Designing a minibinder against Csx3

A tryptophan, set where a loop of glycine and proline runs into a helix, marks one edge of this site on Csx3, a CRISPR-associated protein from Cyanobacteriota. Nearby lie a β-strand and a further helix bearing both hydrophobic and polar side chains. All structures here are computer models, and every effect on binding is predicted from them rather than measured.

Target sequence: MNSGWSVTTPEQFVEAVQEIEAQLVGSLPILINGRGPVWGYGMLLHAAHPSPAIATYDPRLGYVIVQTHDERFQLGKTIHLS

Starting binder, 68 residues: MEIKISASYRTRVVTRKKGNLTIVTVPITVNFKDDDGKKRYIEFYIIIINDNDDDDDDDEAVAVAIAA

Predicted structure:
């Protein structure tokens, strides 16, 4: 076991996401941040699809809503979290 | 809200309060080698926000703006 266990492959990332996937549910949007690979954002978006909405981070704009099932949240609108 | 993840992820899950919001930040560490062969360390942050239907507490500009 690696001290400070980390993900080094896309397959390992899938495992990490699967461990938390059922818990990616809240009453408000799921926010995703980090300077990670595009495929990582893709996997996270897919895993979080049951949530009311999902936003991804842009340093100039904040969290941009990229998926929504909820009329409170509109695609392209931004969320600021400090 | 309680987030269940493996021990390696659990030690870095951060839960904080902001007014009536509970903000849970789950980091997932990605390690890889870039084109030059250098090891790189990056983290995704998955932020889960839950409100308790309380009133607005203070001047924080939190995910509450998304409820507009």
């Amino acid at each position: 076991m690696n001290s400070g266990w980390s993900v080094t492959t896309p397959e390992q990332f899938v495992e990490a996401v699967q461990e938390i996937e059922a818990q990616l549910v809240g009453s408000l949007p799921i926010l995703i941040n980090g300077r990670g690979p595009v495929w990582g954002y893709g996997m996270l978006l897919h895993a979080a699809h049951p949530s009311p909405a999902i936003a991804t981070y842009d340093p100039r704009l904040g969290y941009v809503i990229v998926q929504t099932h909820d009329e409170r949240f509109q695609l392209g609108k931004t969320i600021h979290l400090s | 809200m309680e987030i269940k993840i493996s021990a390696s992820y659990r030690t870095r899950v951060v839960t904080r309060k902001k007014g009536n919001l509970t903000i849970v930040t789950v980091p997932i560490t990605v390690n890889f080698k870039d084109d030059d062969g250098k090891k790189r360390y990056i983290e995704f942050y998955i932020i889960i926000i839950n409100d308790n239907d309380d009133d607005d507490d203070d001047d924080e500009a939190v995910a509450v703006a998304i409820a507009a």

In the starting model, the binder's third strand pairs with the target backbone at L31 and N33, while its first and second strands rest on the helix bearing target F13, A16 and I20. Every substitution is made in the binder. Each variant is built on the template, the best design so far, and compared with it.

1. With I42→D and I47→A, predicted binding is much weaker. Both isoleucines belong to the third strand, where I42 lies against target R35 and G36, and I47 against target L31, Y63 and L81. The variant has no reliable pose. Putting a charge at one position and shortening the other probably removes useful nonpolar contact, though the two effects cannot be separated.

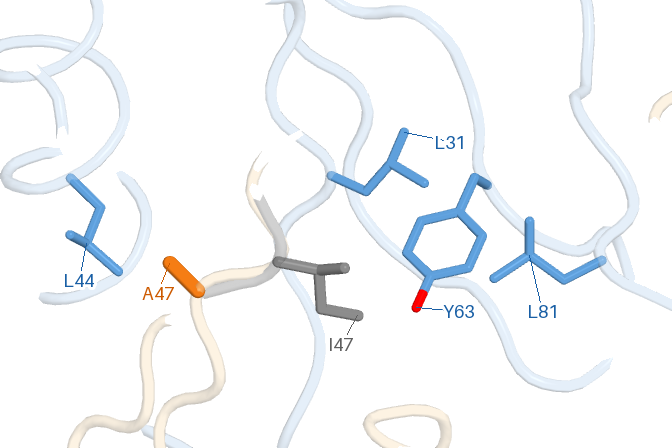
I47→A near target L31, L44, Y63 and L81, with the old side chain gray, the new one orange and target residues blue. These views use one predicted model apiece and draw its polar contacts as dashes; the text follows the consensus of the predictions, so the two can differ.

2. N31→Y with I46→V leaves predicted affinity about the same. On the second strand, Y31 makes backbone hydrogen bonds to target T8, which the asparagine only grazed. On the third, the shorter V46 keeps target L44 but no longer reaches L24. The pose shifts, gain and loss may offset each other, and the template stays.

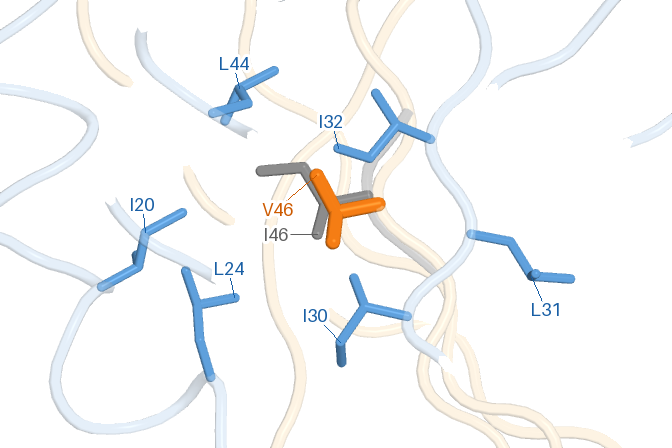
I46→V among target I20, L24, I30, L31, I32 and L44.

3. P27→W and F32→Y together are predicted to strengthen binding greatly. Neither second-strand position had a steady contact, and afterward Y32 only brushes target T9. The pose shifts, however: binder A7, Y9 and T11 gain contacts with target Q12, E15 and A16 respectively, while binder R16 and K18 lose their hydrogen bonds to target S82, and binder I47 leaves target Y63. Proline lacks the amide hydrogen used in sheet pairing, so replacing it may regularize the strand, but neither substitution is tested alone. This variant becomes the template.

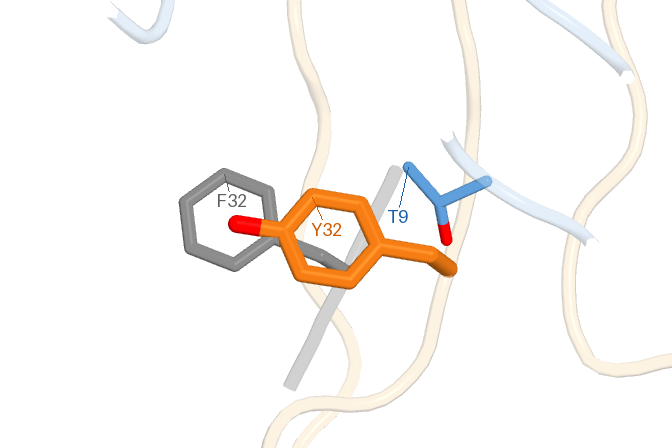
F32→Y beside target T9.

4. The variant with S8→P and Y9→V is expected to be a weaker binder. Y9, on the first strand, lies across target Q12, E15 and A16 and hydrogen-bonds to E19. Valine keeps only Q12 and A16. P8 loses the serine's faint touch on target Q12, and binder A7 leaves that residue too. Tyrosine's reach and hydroxyl seem suited to this partly polar helix face, although the proline may also disturb the strand.

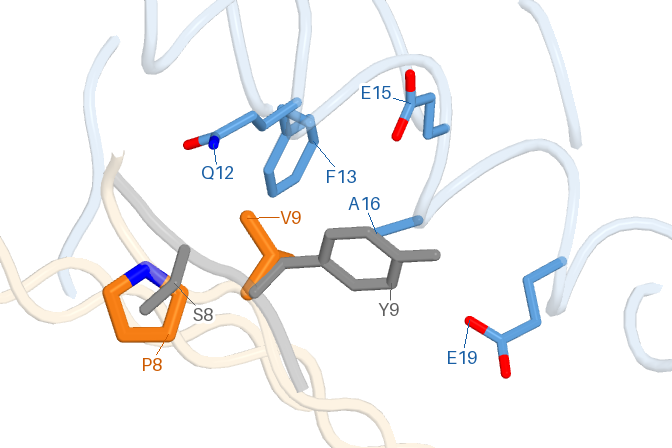
Y9→V and S8→P with target Q12, F13, E15, A16 and E19.

5. Predicted binding is essentially unchanged by A7→Y and Y45→H. In the loop before the first strand, Y7 exchanges alanine's packing on target Q12 for a backbone hydrogen bond. H45 gives up side-chain contact with target N33 but preserves the backbone pairing, which may be what counts there. The template is retained.

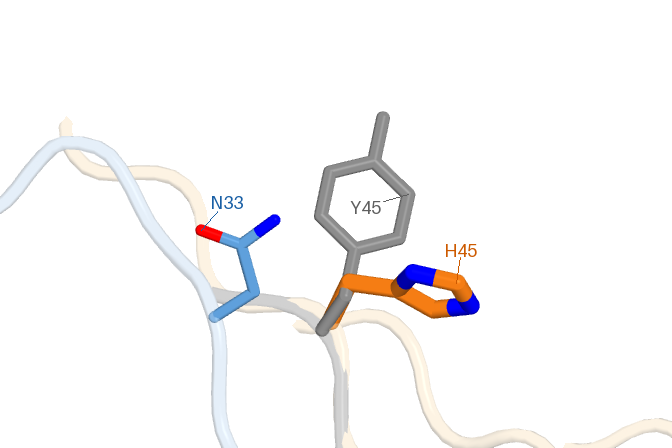
Y45→H beside target N33.

6. Predicted affinity falls steeply with V13→E, I28→F, E43→Q and F44→A. In the template, F44 on the third strand nestles among target F13, G36, P37, G40, Y41 and L44. Binder I28 meets target F13 and I20, binder V13 meets target Q23, and binder E43 pairs with the backbone of target R35. No dependable pose emerges for the variant. Removing the well-enclosed ring is a plausible cause, but a bulkier residue at 28 or a charge at 13 could contribute.

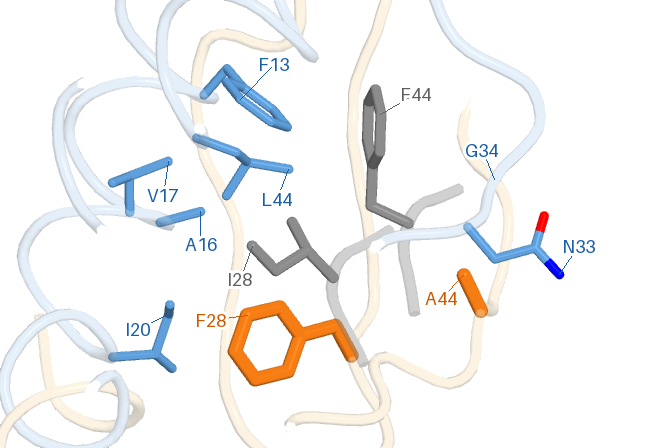
F44→A and I28→F, laid onto the template's pose, with target F13, A16, V17, I20, N33, G34 and L44.

7. Combining Y32→V, Y41→R, I48→L and D53→G is predicted to weaken binding greatly. L48 touches target L24 and I30 just as isoleucine did, V32 settles against target T9, R41 still only skims target R35, and loop position 53 makes no steady contact. Binder V26 loses target Q23, but such modest changes do not explain so large a decline.

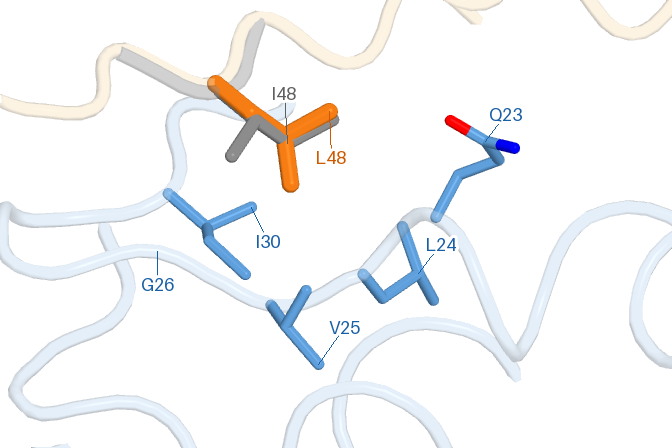
I48→L with target Q23, L24, V25, G26 and I30.

8. With V26→L and N50→T, predicted binding is weaker. L26 keeps valine's contacts with target I20 and Q23. Late in the third strand, N50 hydrogen-bonds to the backbone of target V25 and S27, whereas the shorter threonine merely brushes that loop. The lost bonds may matter, as may leucine's different shape, since binder V13 also parts from target Q23.

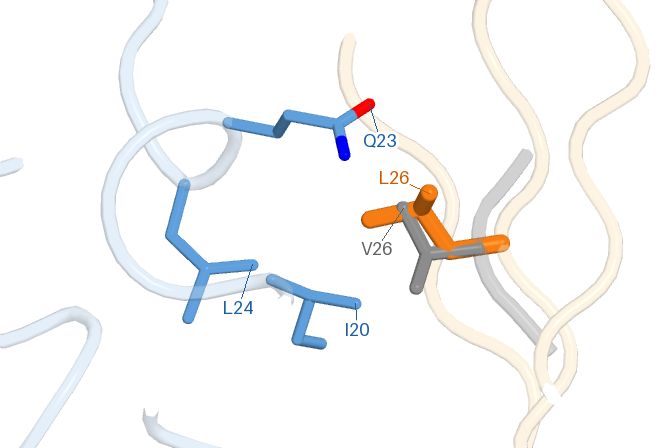
V26→L beside target I20, Q23 and L24.

9. Y9→D, I42→L, F44→N and D54→E give a variant expected to be a far weaker binder. The model cannot place it with confidence. The template's I42 rests on target P37 and W39, while its D54 has no steady partner. Asparagine is a small, polar substitute for the enclosed F44 ring, and aspartate at 9 would bring negative charge toward target E15 and E19. Either could be costly.

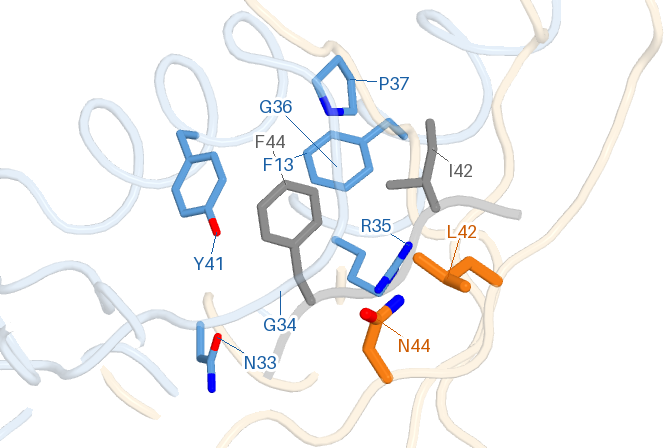
F44→N and I42→L, laid onto the template's pose, with target F13, N33, G34, R35, G36, P37 and Y41.

10. S6→Y and A7→T make no appreciable difference to predicted affinity. T7 keeps the contact with target Q12 and adds a hydrogen bond to the backbone of target V7, while Y6 finds no lasting partner. Binder Y41 also gains a hydrogen bond to target R35. Such peripheral bonds may do little more than replace bonds to water, and the template stands.

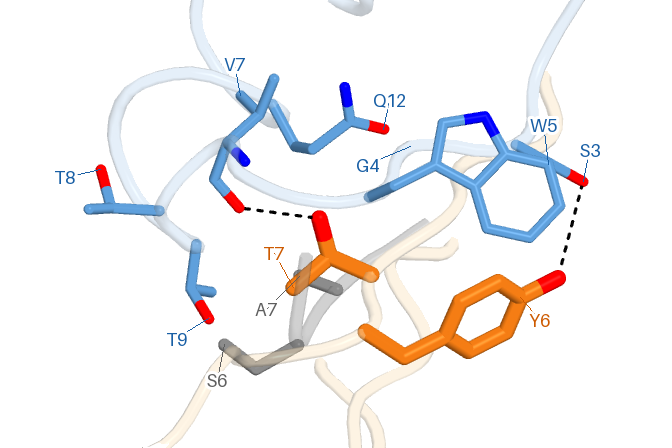
A7→T and S6→Y near target S3, G4, W5, V7, T8, T9 and Q12.

11. Predicted affinity rises with I3→G, Y45→F, A65→V and A68→N. F45 preserves both the backbone pairing and the packing with target N33, so the tyrosine hydroxyl appears dispensable. In the C-terminal tail, V65 just reaches target S82. Positions 3 and 68 have no steady contact before or after, and binder A7 loses target Q12. The contacts offer no clear explanation for the gain. All four substitutions pass into the new template.

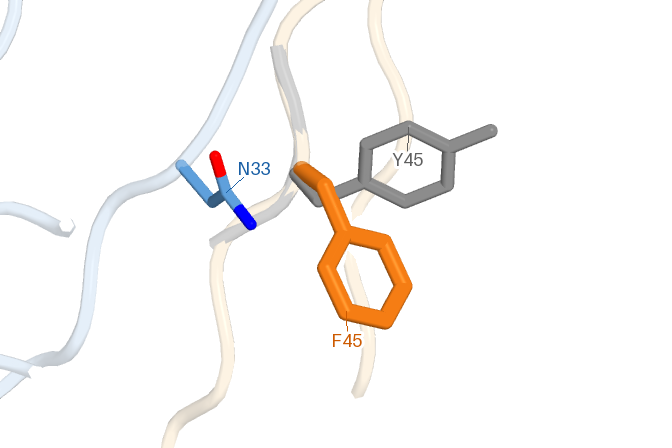
Y45→F beside target N33.

12. With K4→L and K18→L, predicted binding holds about level. Neither lysine engages the target steadily. L4, in the N-terminal loop, grazes target S6, and L18, on the first strand, finds no partner. Added hydrophobicity seems to achieve little without a surface to cover, and neither leucine is kept.

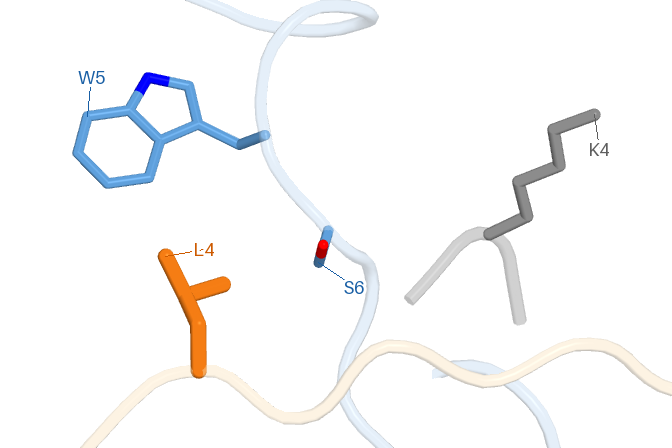
K4→L near target W5 and S6, with the old binder laid onto the new pose.

13. Y9→E, I42→L, I46→M and I47→W are together predicted to weaken binding severely. In the template, I46 fits among target L24, I32 and L44, and I47 both pairs with and leans on target L31. The variant yields no trustworthy pose. The third-strand replacements are all hydrophobic but differently shaped, and all lack the β-branching that favors strands. Glutamate at 9 may also be repelled by target E15 and E19.

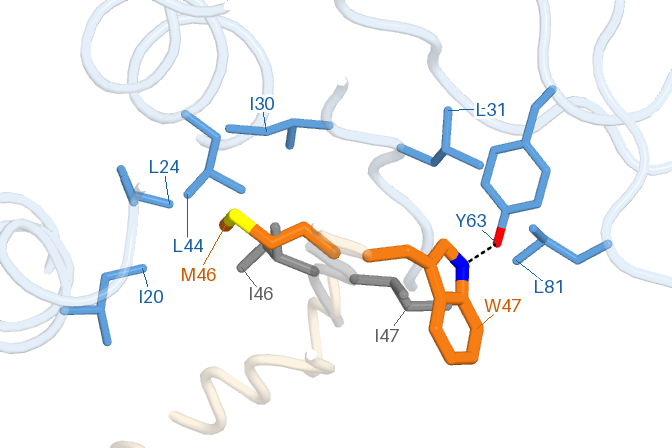
I46→M and I47→W with target I20, L24, I30, L31, L44, Y63 and L81.

14. Predicted affinity falls with K4→L and I48→M. L4 makes no steady contact. Methionine keeps isoleucine's contacts with target L24 and I30 and extends to V25 and L28, but the pose shifts. Binder T11 loses target A16 and its hydrogen bond to target E19, and binder V26 leaves target Q23. Since K4→L was tolerated in variant 12, the likelier cause is methionine, which in this setting may unseat the binder from the helix.

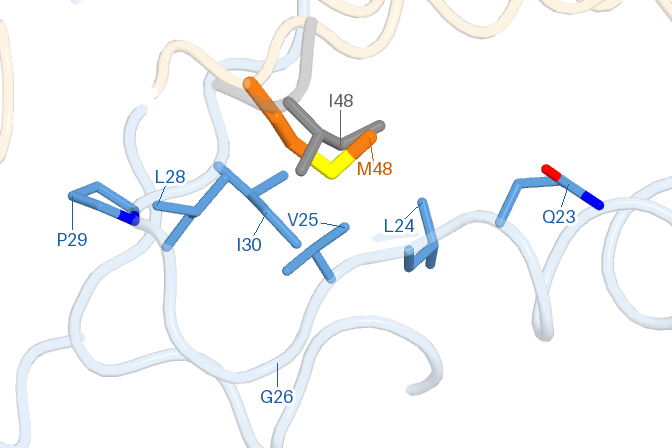
I48→M with target Q23, L24, V25, G26, L28, P29 and I30.

15. V26→I, K33→T, F45→N and I48→M produce a variant expected to be a stronger binder. This time M48 meets only target L24 and I30. I26 holds target I20 but releases Q23, N45 keeps just the backbone pairing with target N33, and position 33 of the binder remains without a steady contact. Elsewhere, binder I28, V30 and F44 gain target A16, T9 and G34 respectively. Methionine's effect thus seems to depend on the accompanying residues, and no single substitution can be credited. This variant becomes the template.

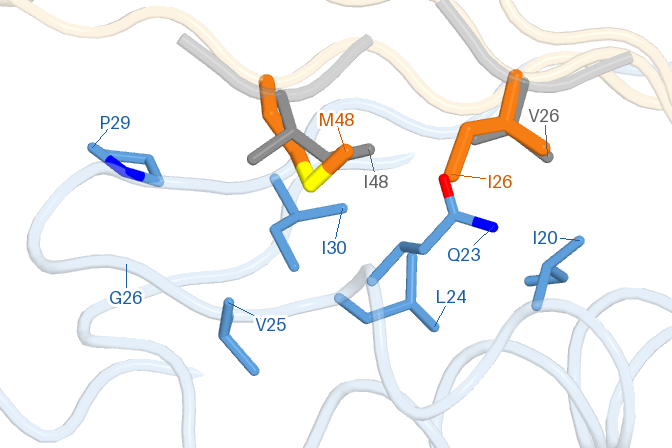
I48→M and V26→I with target I20, Q23, L24, V25, G26, P29 and I30.

16. Predicted binding is far weaker with I26→L, I42→S, M48→G and V65→T. The template's I42 covers target G36 and P37, its M48 covers target L24 and I30, and its V65 pairs with the backbone of target H80. The variant has no convincing pose. Serine and glycine strip nonpolar bulk from both ends of the third strand's contact surface, and glycine may loosen the strand itself.

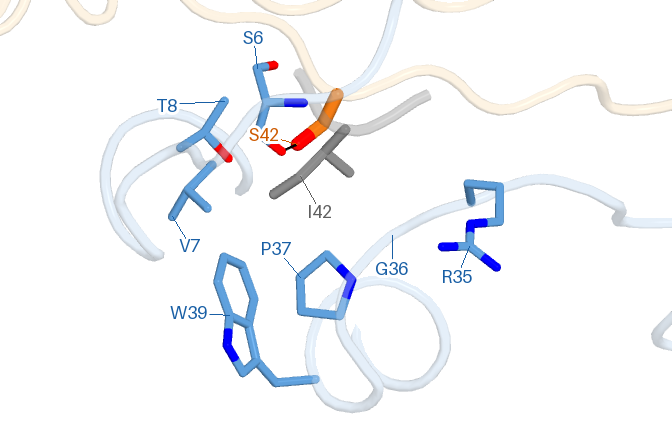
I42→S with target S6, V7, T8, R35, G36, P37 and W39.

17. With I26→L, N45→Y, M48→Y and N50→E, predicted affinity falls sharply. L26 adds target Q23, and Y45 gains contacts with target N33 and G34. Y48, however, trades target L24 for Q23, and E50 loses a faint touch on target S27. Binder V30 leaves target T9 and Q12, and binder F44 leaves target G34. Tyrosine at 45 was present in earlier templates, so suspicion falls on the other substitutions, particularly the rigid ring at 48.

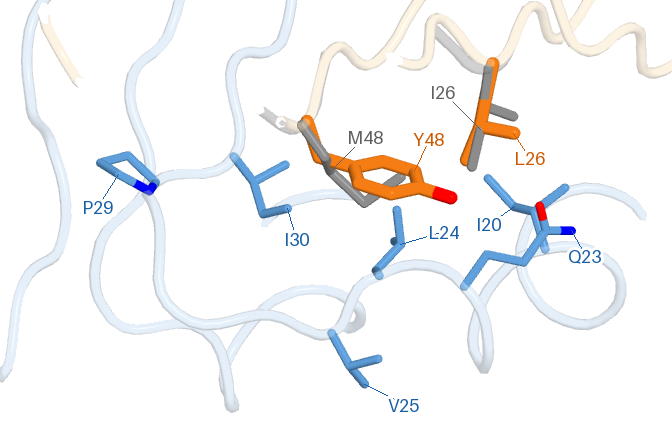
M48→Y and I26→L with target I20, Q23, L24, V25, P29 and I30.

The best design overall is variant 15. It carries I3→G, V26→I, P27→W, F32→Y, K33→T, Y45→N, I48→M, A65→V and A68→N, and its predicted binding is far stronger than that of the starting binder, with a confidently modelled interface.

Final binder: MEGKISASYRTRVVTRKKGNLTIVTIWITVNYTDDDGKKRYIEFNIIMINDNDDDDDDDEAVAVVIAN

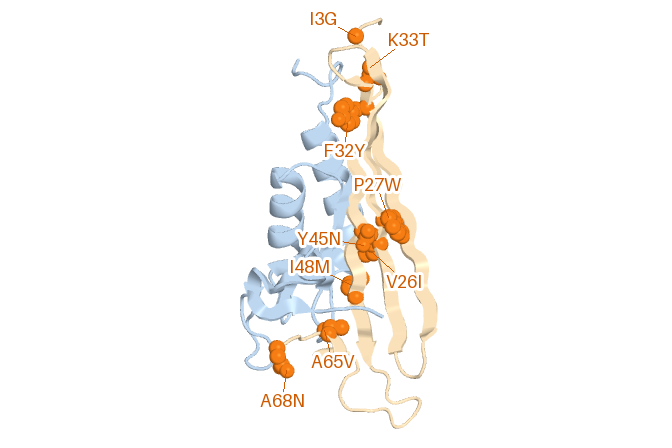
The final complex, with the target pale blue, the binder pale orange and side chains that differ from the start shown as orange spheres.

The predictions favor a binder that pairs a strand with the target's and covers the adjoining hydrophobic surface. Binder positions 43, 45 and 47 supply backbone bonds to target R35, N33 and L31, and position 45 accepts varied side chains. The favored side chains along this strand are phenylalanine at 44, between target F13, P37, Y41 and L44, isoleucine at 42, 46 and 47, and isoleucine or, in the right setting, methionine at 48, over target L24 and I30.

Against the target helix, the models favor β-branched hydrophobic residues at binder 26, 28 and 30, with Y9 and T11 hydrogen-bonding to target E19. W27 and Y32 accompany the largest predicted gain despite little direct contact. In the final model, the binder's tail adds backbone pairing with target T78 and H80.

The predictions disfavor small or polar residues at binder 42 and 44, acidic residues at 9, glycine or tyrosine at 48, and leucine at 26, though each was tried only alongside other substitutions. Extra contacts at the periphery bring little predicted benefit by themselves.